# Reading an antibody interface on a TusA family protein

A phenylalanine near the N-terminus stood out at this site, an aromatic ring on a β-strand amid aspartates and glutamates. It belonged to the target, a sulfurtransferase TusA family protein from the Asgard group, and the binder was an antibody Fv. Every structure and binding outcome described here came from prediction, and none was measured.

Target sequence: MKADEFIDVTGKTCPMPVLLTKKKIRTVESGKILEIVGDFPPAKNNIENFLNTNGHEVVEIQEEGGIYHIFTKIKG

Starting Fv: VH: EVQLVESGGGLVQPGGSLRLSCAASGFSVSDYAVHWVRQAPGKGLEWVAYIQPGRDSDYYADSVKGRFTISADTSKNTAYLQMNSLRAEDTAVYYCARSLSKIDPGAIAYWGQGTLVTVSS VL: DIQMTQSPSSLSASVGDRVTITCRASQSVSRFLAWYQQKPGKAPKLLIYSTSTLQSGVPSRFSGSRSGTDFTLTISSLQPEDFATYYCQQRSGYTLTFGQGTKVEIK

This is the structural model for those sequences.
């Protein structure tokens, strides 16, 4: 899965990771893959809920070294 | 033991083409980002491209877009850099290198010894 | 793309000195910044990744830190084997950018 856009929300705690993701999505074209990178587990759940509620498709989630990577296809 | 061995460097005329090879051992190229990084004589490091075969992804520096193509043959565990429309400013030692982690390309932990490309008329 | 500006371009120091090298990003960046050491005729060696994490086998005299868009490599007590050229490198989305390098020479 080739990612088109990237946002780093590591070092942030709720509500900042979700808010920053929401802001970034406004600049991402429909159909593009956004990679969201963070390190605060409660925010990961909130980001997933936000993405699902807003119709974006979470394509893949990977974790390595305490860092999560969420790959999301953005719906216009 | 992780090893990367570059080959294919040499002297080429401006406008010419050259293909570099990076034979990998100790890991599968499909699992990591494999980079090309170059260094012109007496100059600093310049990132060129990377491929993540397992993610079907490749990315390029602006200075080489449209001229260079990175690829991998996972059955041979080898990455390639096809360089077309070569210019004098492409003269450099070209390093093949592997990312530290499987999913983050941003830290480059393992490096080959480099192969020299000289573009001169 | 993000531009990375290293300072100083070169420095001379004595064994035992504390050495500080700074890399400034042109805009707000992620913590995915790495530091490399390169000796003449050799490939670069990863020292630090993710701003402050030491790579395996790297002596604890090396450390990394961040203040805003300024990233710092510190060598707490310079050793003879540490004179080399040092590079920072930032991930800007899916492209990577190296600083121009800092040459550390022993007085």
């Amino acid at each position: 899965m080739k990612a088109d856009e990237f946002i780093d929300v590591t070092g942030k705690t709720c509500p900042m990771p979700v808010l920053l993701t929401k802001k970034k999505i406004r600049t991402v074209e429909s159909g593009k893959i956004l990679e969201i990178v963070g390190d605060f587990p409660p925010a990961k759940n909130n980001i997933e809920n936000f993405l699902n509620t807003n119709g974006h498709e979470v394509v893949e989630i990977q974790e390595e070294g305490g860092i999560y990577h969420i790959f999301t296809k953005i719906k216009g | 033991e992780v090893q990367l061995v570059e080959s294919g460097g040499g002297l080429v005329q401006p406008g010419g083409s050259l293909r570099l090879s990076c034979a990998a051992s100790g890991f599968s190229v499909s699992d990591y980002a494999v980079h090309w990084v170059r260094q012109a004589p007496g100059k600093g490091l310049e990132w060129v491209a990377y491929i993540q075969p397992g993610r079907d992804s490749d990315y390029y520096a602006d200075s080489v877009k449209g001229r260079f193509t990175i690829s991998a043959d996972t059955s041979k565990n080898t990455a390639y850099l096809q360089m077309n429309s070569l210019r004098a400013e492409d003269t450099a030692v070209y390093y093949c290198a592997r990312s530290l982690s499987k999913i983050d390309p941003g830290a480059i932990a393992y490096w080959g010894q480099g192969t020299l490309v000289t573009v001169s008329s | 793309d993000i531009q990375m500006t290293q300072s100083p371009s070169s420095l001379s120091a004595s064994v035992g000195d504390r050495v500080t090298i700074t890399c400034r990003a042109s805009q707000s960046v992620s913590r995915f910044l790495a530091w490399y050491q390169q000796k003449p005729g050799k490939a670069p060696k990863l020292l630090i990744y993710s701003t402050s994490t030491l790579q395996s086998g790297v002596p604890s005299r090396f450390s990394g830190s961040r203040s805003g868009t300024d990233f710092t490599l510190t060598i707490s007590s310079l050793q003879p084997e540490d004179f080399a050229t040092y590079y920072c490198q930032q991930r800007s989305g899916y492209t990577l950018t190296f600083g121009q390098g800092t040459k550390v020479e022993i007085k």

Numbering runs sequentially along each chain. Binder residues carry HC (heavy chain) or LC (light chain), and unlabelled residues are the target's.

In the starting model, LC Phe32, LC Arg91 and LC Tyr94 surrounded that ring, Phe6. CDR-H2 met the target's N-terminus, CDR-H3 lay against Glu64, and CDR-L1 reached Asp8, Thr10 and Asp39. Each mutant was built from the baseline, the best design so far, and compared with it.

## Mutant 1

With HC S57E, HC K102R and LC Y94R, the Fv came out far behind in the prediction and was dropped. LC Tyr94 had lain along Ala3 through Phe6, hydrogen bonding to the Glu5 backbone and to Glu35. HC Ser57 had rested against Lys2, and HC Lys102 had made a backbone hydrogen bond to Glu64.

The new charges looked complementary to the target, yet no reliable pose emerged. Losing the tyrosine's broad, flat face was a plausible cause, though the three mutations could not be separated.

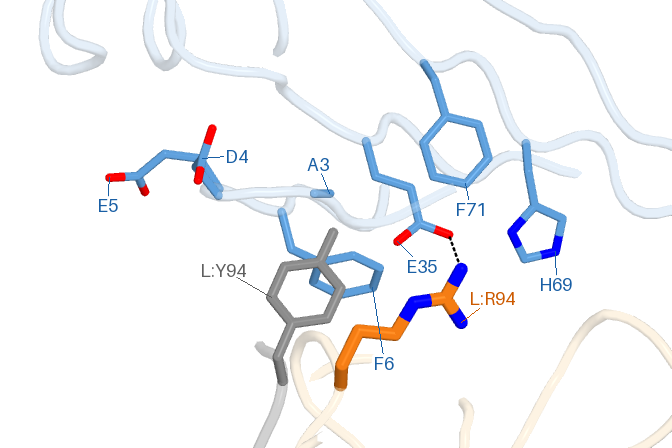
LC Y94R is shown near Ala3 through Phe6 and Glu35, with the old side chain gray, the new one orange and target residues blue. Only one of the repeated predictions is pictured each time, with dashes for its possible hydrogen bonds; the text follows the consensus of the predictions, so the two can differ.

## Mutant 2

HC R55Q, HC K102R and LC R91P were predicted to weaken binding greatly, so the baseline stayed. HC Arg55 had paired its backbone with Met1 and Lys2, formed a salt bridge with Glu60, hydrogen bonded to Gln62 and leaned on Phe71. LC Arg91 had touched Phe6 and bridged to Glu35.

Neither glutamine nor proline can form a salt bridge, and proline also constrains a loop's backbone. Either effect may explain why the complex could not be modelled with confidence.

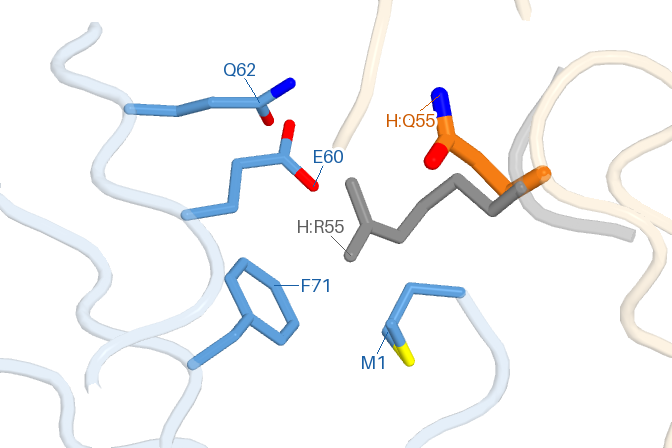
HC R55Q is overlaid on the earlier design's pose, beside Met1, Glu60, Gln62 and Phe71.

## Mutant 3

The pair HC I103R and LC F32Y scored far below the baseline and was discarded. HC Ile103 had nestled against Gln62, Glu64 and His69, while LC Phe32 had covered Phe6, Asp8 and Val37.

Both mutations put polar groups where nonpolar side chains had fitted. A charge or hydroxyl is costly to bury without a partner, but with no dependable pose this remained an inference.

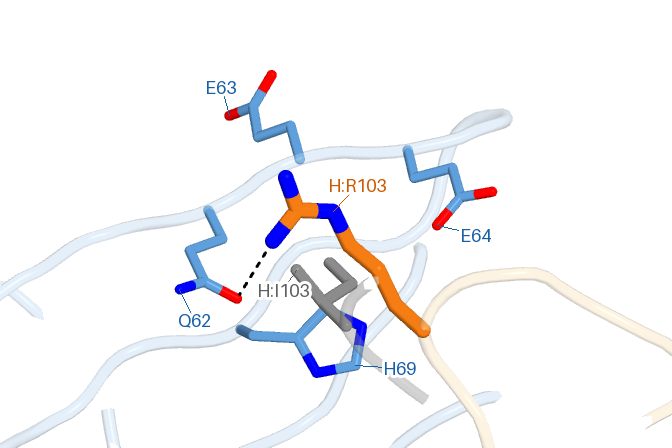
HC I103R is shown with Gln62, Glu63, Glu64 and His69.

## Mutant 4

HC S101Y with LC R91M left predicted affinity essentially unchanged, and the baseline was retained. HC Ser101 had hydrogen bonded to Glu64, whereas the tyrosine lay against Glu64 and Gly65. LC Met91 kept no steady hold on the target, giving up the arginine's contacts with Phe6 and Glu35.

The pose shifted. HC Arg55 switched its salt bridge from Glu60 to Glu35, HC Asp58 let go of Lys2, and HC Asp104 met His69. Gains and losses apparently cancelled.

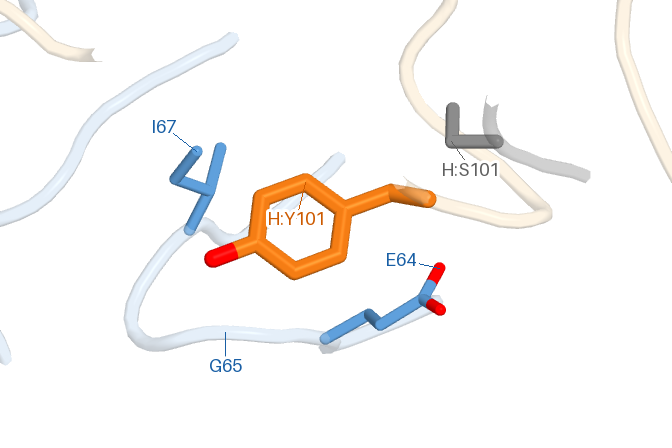
HC S101Y is shown beside Glu64, Gly65 and Ile67.

## Mutant 5

The single mutation HC G106H was predicted to bind more tightly and became the baseline. Neither the glycine nor the histidine touched the target consistently, so contacts did not explain the gain. Glycine permits unusual backbone freedom, and replacing it may have steadied CDR-H3.

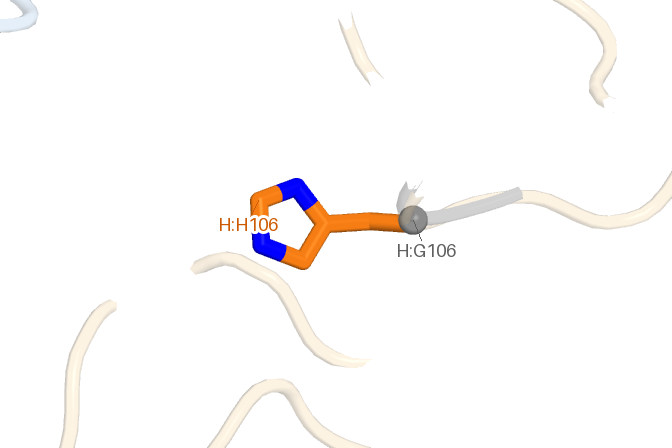
HC G106H is shown with no target residue close enough to be drawn.

## Mutant 6

Predicted affinity decreased with HC D104N and LC F32L, and the pair was set aside. HC Asp104 had only grazed Glu64, while the asparagine settled against His69. LC Phe32, which in this baseline lay on Asp8 and Val37, gave way to a leucine touching only Phe6. HC Arg55 also lost a hydrogen bond to the Met1 backbone. This comparison alone could not apportion the decline.

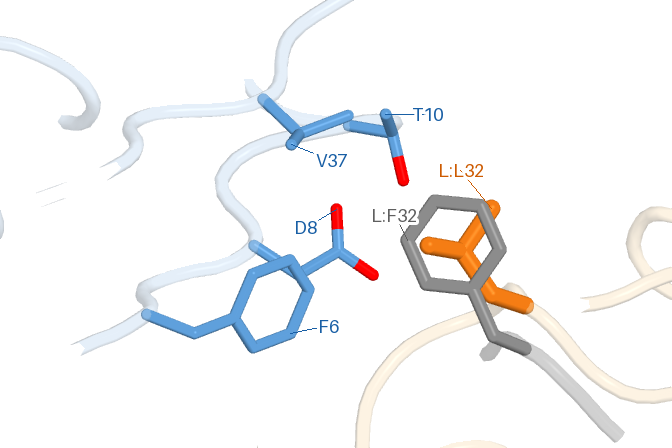
LC F32L is shown with Phe6, Asp8, Thr10 and Val37.

## Mutant 7

On its own, LC F32L also came out behind in the prediction and was not kept. The leucine retained Val37 and reached Ile67 but left Asp8. Elsewhere, HC Ile103 gained Phe71 and HC Asp104 hydrogen bonded to His69, while CDR-H2 lost backbone hydrogen bonds to Met1 and Lys2.

Here the cost could be assigned to one mutation. Leucine is hydrophobic too, so the ring's size and flatness probably mattered.

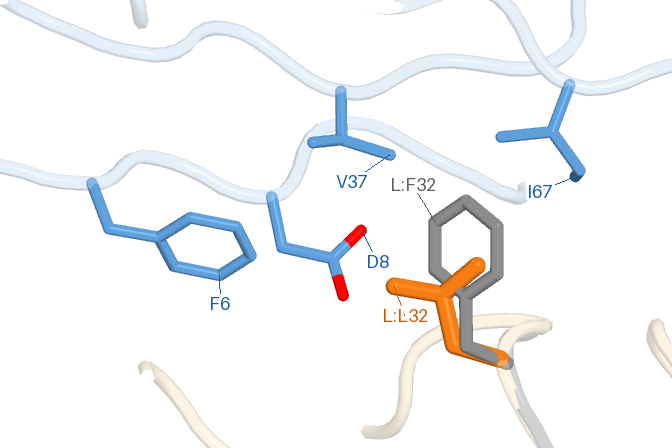
LC F32L is shown near Phe6, Asp8, Val37 and Ile67, with the old binder laid onto the new pose.

## Mutant 8

Together, HC P53L, HC S101F and HC K102S were predicted to strengthen binding, and all three were carried forward. HC Phe101 traded the serine's hydrogen bond to Glu64 for packing against that residue. HC Lys102 had by now only brushed Glu64, whereas HC Ser102 made a backbone hydrogen bond to it. HC position 53 had no lasting target contact before or after.

HC Asp104 also gained a backbone hydrogen bond to Glu64, and HC Arg55 regained its bonds to Lys2 and Gln62. CDR-H3 seemed better seated around the glutamate, although no single mutation could be credited.

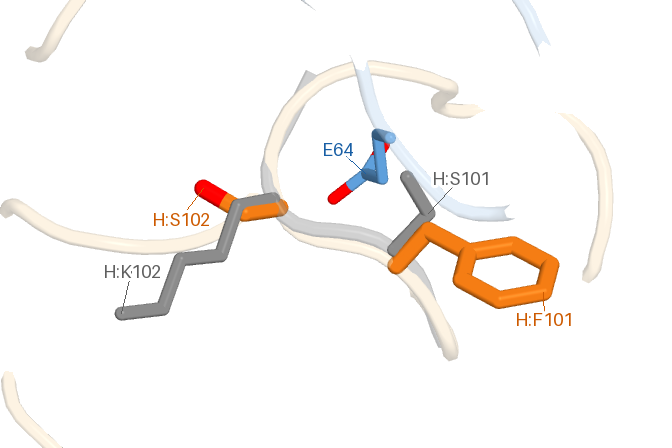
HC S101F and HC K102S are shown beside Glu64.

## Mutant 9

A mutant carrying HC R55F, HC F101N and LC S30W was predicted to bind far more weakly and was rejected. No trustworthy pose was found. Phenylalanine could not reproduce the side-chain bonds from HC Arg55 to Glu60 and Gln62, and asparagine removed the ring that had covered Glu64. Tryptophan may also have crowded Asp8, where the small LC Ser30 had sat.

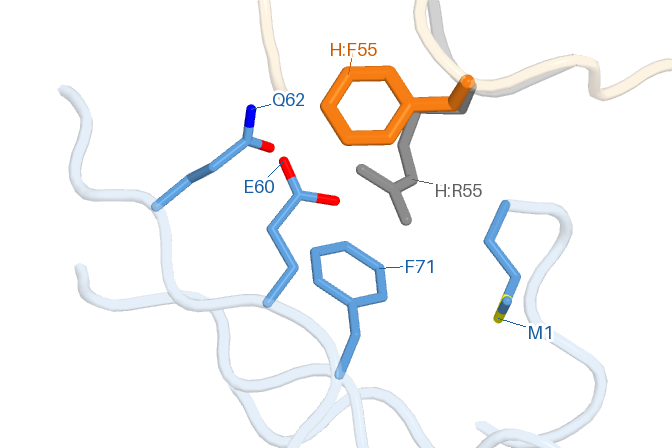
HC R55F is placed on the earlier design's pose, near Met1, Glu60, Gln62 and Phe71.

## Mutant 10

HC D104N combined with LC L96W scored above the baseline and replaced it. The asparagine preserved the aspartate's backbone hydrogen bond to Glu64 and added packing on His69. LC position 96 made no steady target contact with either side chain, while LC Arg31 gained a contact with Gly11.

Removing a negative charge near Glu64 may have eased repulsion, and tryptophan may have firmed up the Fv internally. HC D104N had also appeared in mutant 6, but alongside LC F32L, which was unfavorable alone. Its own contribution was never isolated.

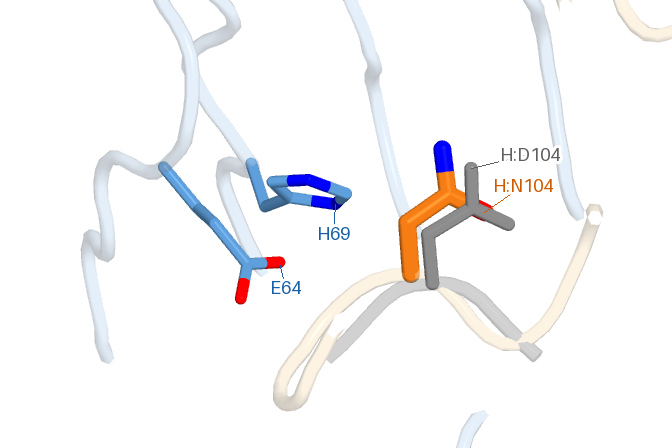
HC D104N is shown with Glu64 and His69.

## Mutant 11

Predicted affinity fell sharply with HC D56N and HC F101R, leaving the baseline in place. HC position 56 merely skimmed Lys2 before and after. HC Arg101 lay against Glu64 as the phenylalanine had, without forming a salt bridge.

HC Ser102 gained a hydrogen bond to Glu64, but HC Arg55 lost its backbone pairing with Lys2, LC Arg31 left Gly11, and LC Phe32 left Ile67. These scattered changes did not clearly account for so large a drop. Placing opposite charges side by side had not guaranteed an ion pair.

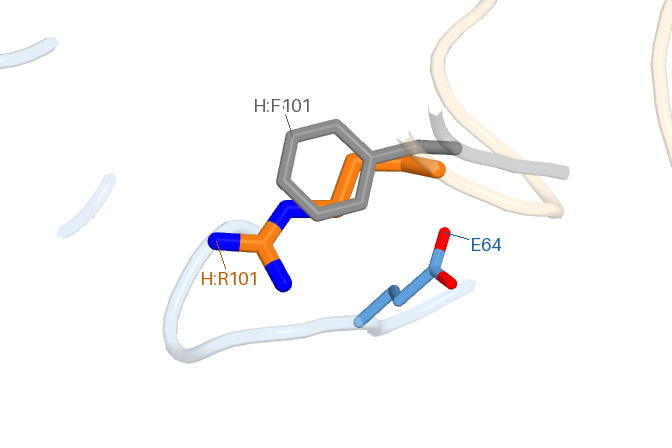
HC F101R is shown next to Glu64.

## Mutant 12

The CDR-H2 mutations HC D56P, HC S57G and HC Y59E came out far behind in the prediction and were abandoned. HC Asp56 had scarcely touched Lys2, but HC Ser57 and HC Tyr59 had both pressed against it, and the tyrosine had hydrogen bonded to the Ala3 backbone.

The mutant yielded no convincing pose. Proline and glycine could have reshaped the loop, while glutamate removed a ring and brought another acid toward an already acidic surface.

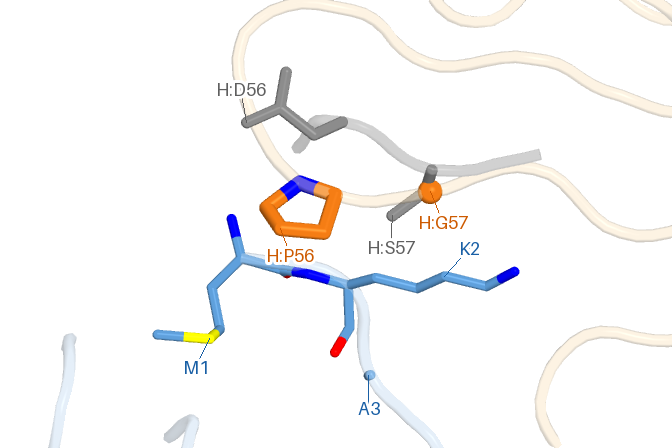
HC D56P and HC S57G are superimposed on the earlier design's pose, with Met1, Lys2 and Ala3.

## Mutant 13

HC D58I, HC Y59D and LC Y94A were predicted to weaken binding severely, and none was adopted. HC Asp58 had held Lys2 through a salt bridge and a backbone hydrogen bond, and isoleucine could not supply the charge. The other mutations stripped away both tyrosines lining the stretch from Lys2 to Phe6. That combined loss probably explained the absence of a credible pose.

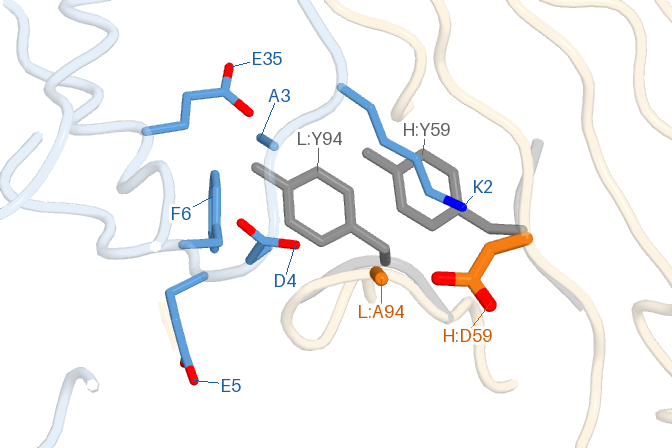
LC Y94A and HC Y59D are laid over the earlier design's pose, beside Lys2 through Phe6 and Glu35.

## Mutant 14

With LC S30T, LC R91Q and LC Y94F, the design scored far below the baseline and was not retained. LC Thr30 touched Asp8 as the serine had. LC Phe94 still lay along Ala3 through Phe6 but, lacking a hydroxyl, lost the hydrogen bonds to Glu5 and Glu35. LC Gln91 hardly reached Phe6 and made no salt bridge to Glu35.

HC Arg55 again moved from Glu60 to Glu35, and LC Phe32 lost Ile67. Since mutant 4 had tolerated losing LC Arg91 in a different setting, suspicion fell on the missing hydroxyl, or on the two losses together.

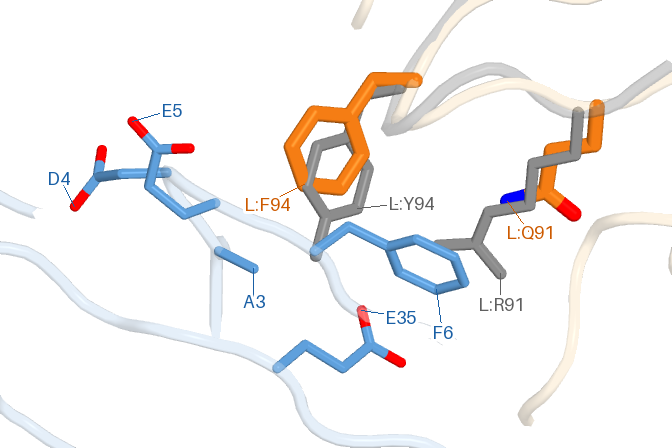
LC Y94F and LC R91Q are shown with Ala3 through Phe6 and Glu35.

## Mutant 15

The double mutant HC D58N and HC S102D was predicted to bind much more weakly, and the baseline stood. Asparagine removed the charge that had paired with Lys2. Aspartate introduced a negative charge where HC Ser102 had made its backbone hydrogen bond to Glu64. Lost attraction and added repulsion were both plausible, but the pose was too uncertain to confirm either.

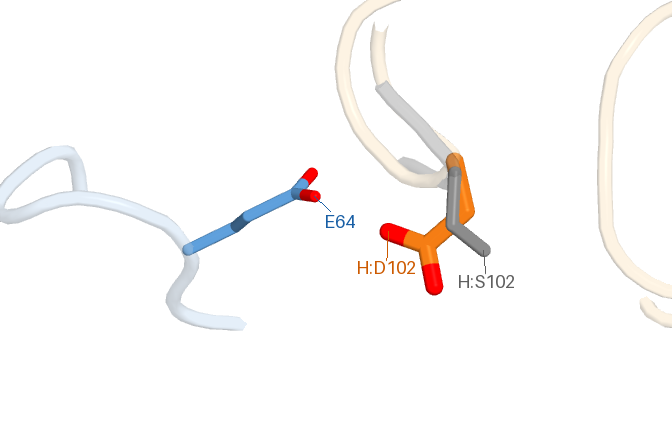
HC S102D is shown beside Glu64.

## The resulting design and what the predictions favored

Mutant 10 was the best overall. It carried HC P53L, HC S101F, HC K102S, HC D104N, HC G106H and LC L96W. It came out far ahead of the starting Fv in the prediction, with a moderately confident interface.

Final Fv: VH: EVQLVESGGGLVQPGGSLRLSCAASGFSVSDYAVHWVRQAPGKGLEWVAYIQLGRDSDYYADSVKGRFTISADTSKNTAYLQMNSLRAEDTAVYYCARSLFSINPHAIAYWGQGTLVTVSS VL: DIQMTQSPSSLSASVGDRVTITCRASQSVSRFLAWYQQKPGKAPKLLIYSTSTLQSGVPSRFSGSRSGTDFTLTISSLQPEDFATYYCQQRSGYTWTFGQGTKVEIK

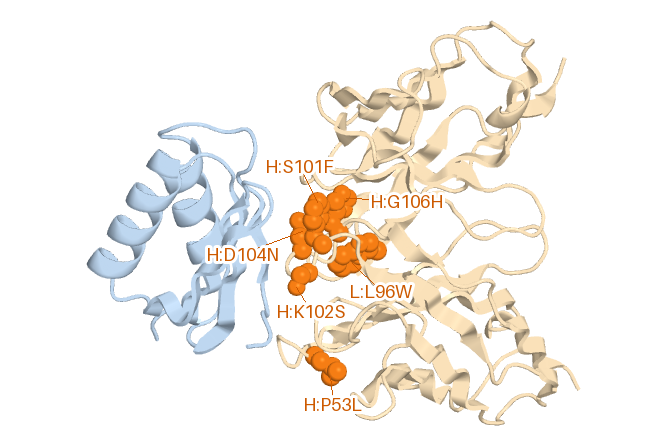
The whole final complex is shown with the target pale blue, the binder pale orange and side chains that differ from the start as orange spheres.

Around Phe6, the predictions favored aromatic side chains: LC Phe32, and LC Tyr94 with its hydroxyl. They favored keeping charges that had specific partners, namely HC Arg55 with Glu60, HC Asp58 with Lys2 and, less strictly, LC Arg91 with Glu35. HC Tyr59 supported the N-terminus, and LC Arg31, though never varied, bridged to Asp39.

Around Glu64, the favored arrangement was uncharged, with a ring at HC 101, a small residue at HC 102, nonpolar packing at HC 103 and an amide at HC 104. Packing and backbone hydrogen bonds held the glutamate, and loop positions without target contacts could also help, as HC His106 showed.

Most mutations were tested in groups, so the warnings were tentative apart from that against leucine at LC 32. The predictions argued against removing the tyrosines, neutralizing the paired charges of CDR-H2, placing an acid beside Glu64, or adding arginines simply because the target surface was acidic.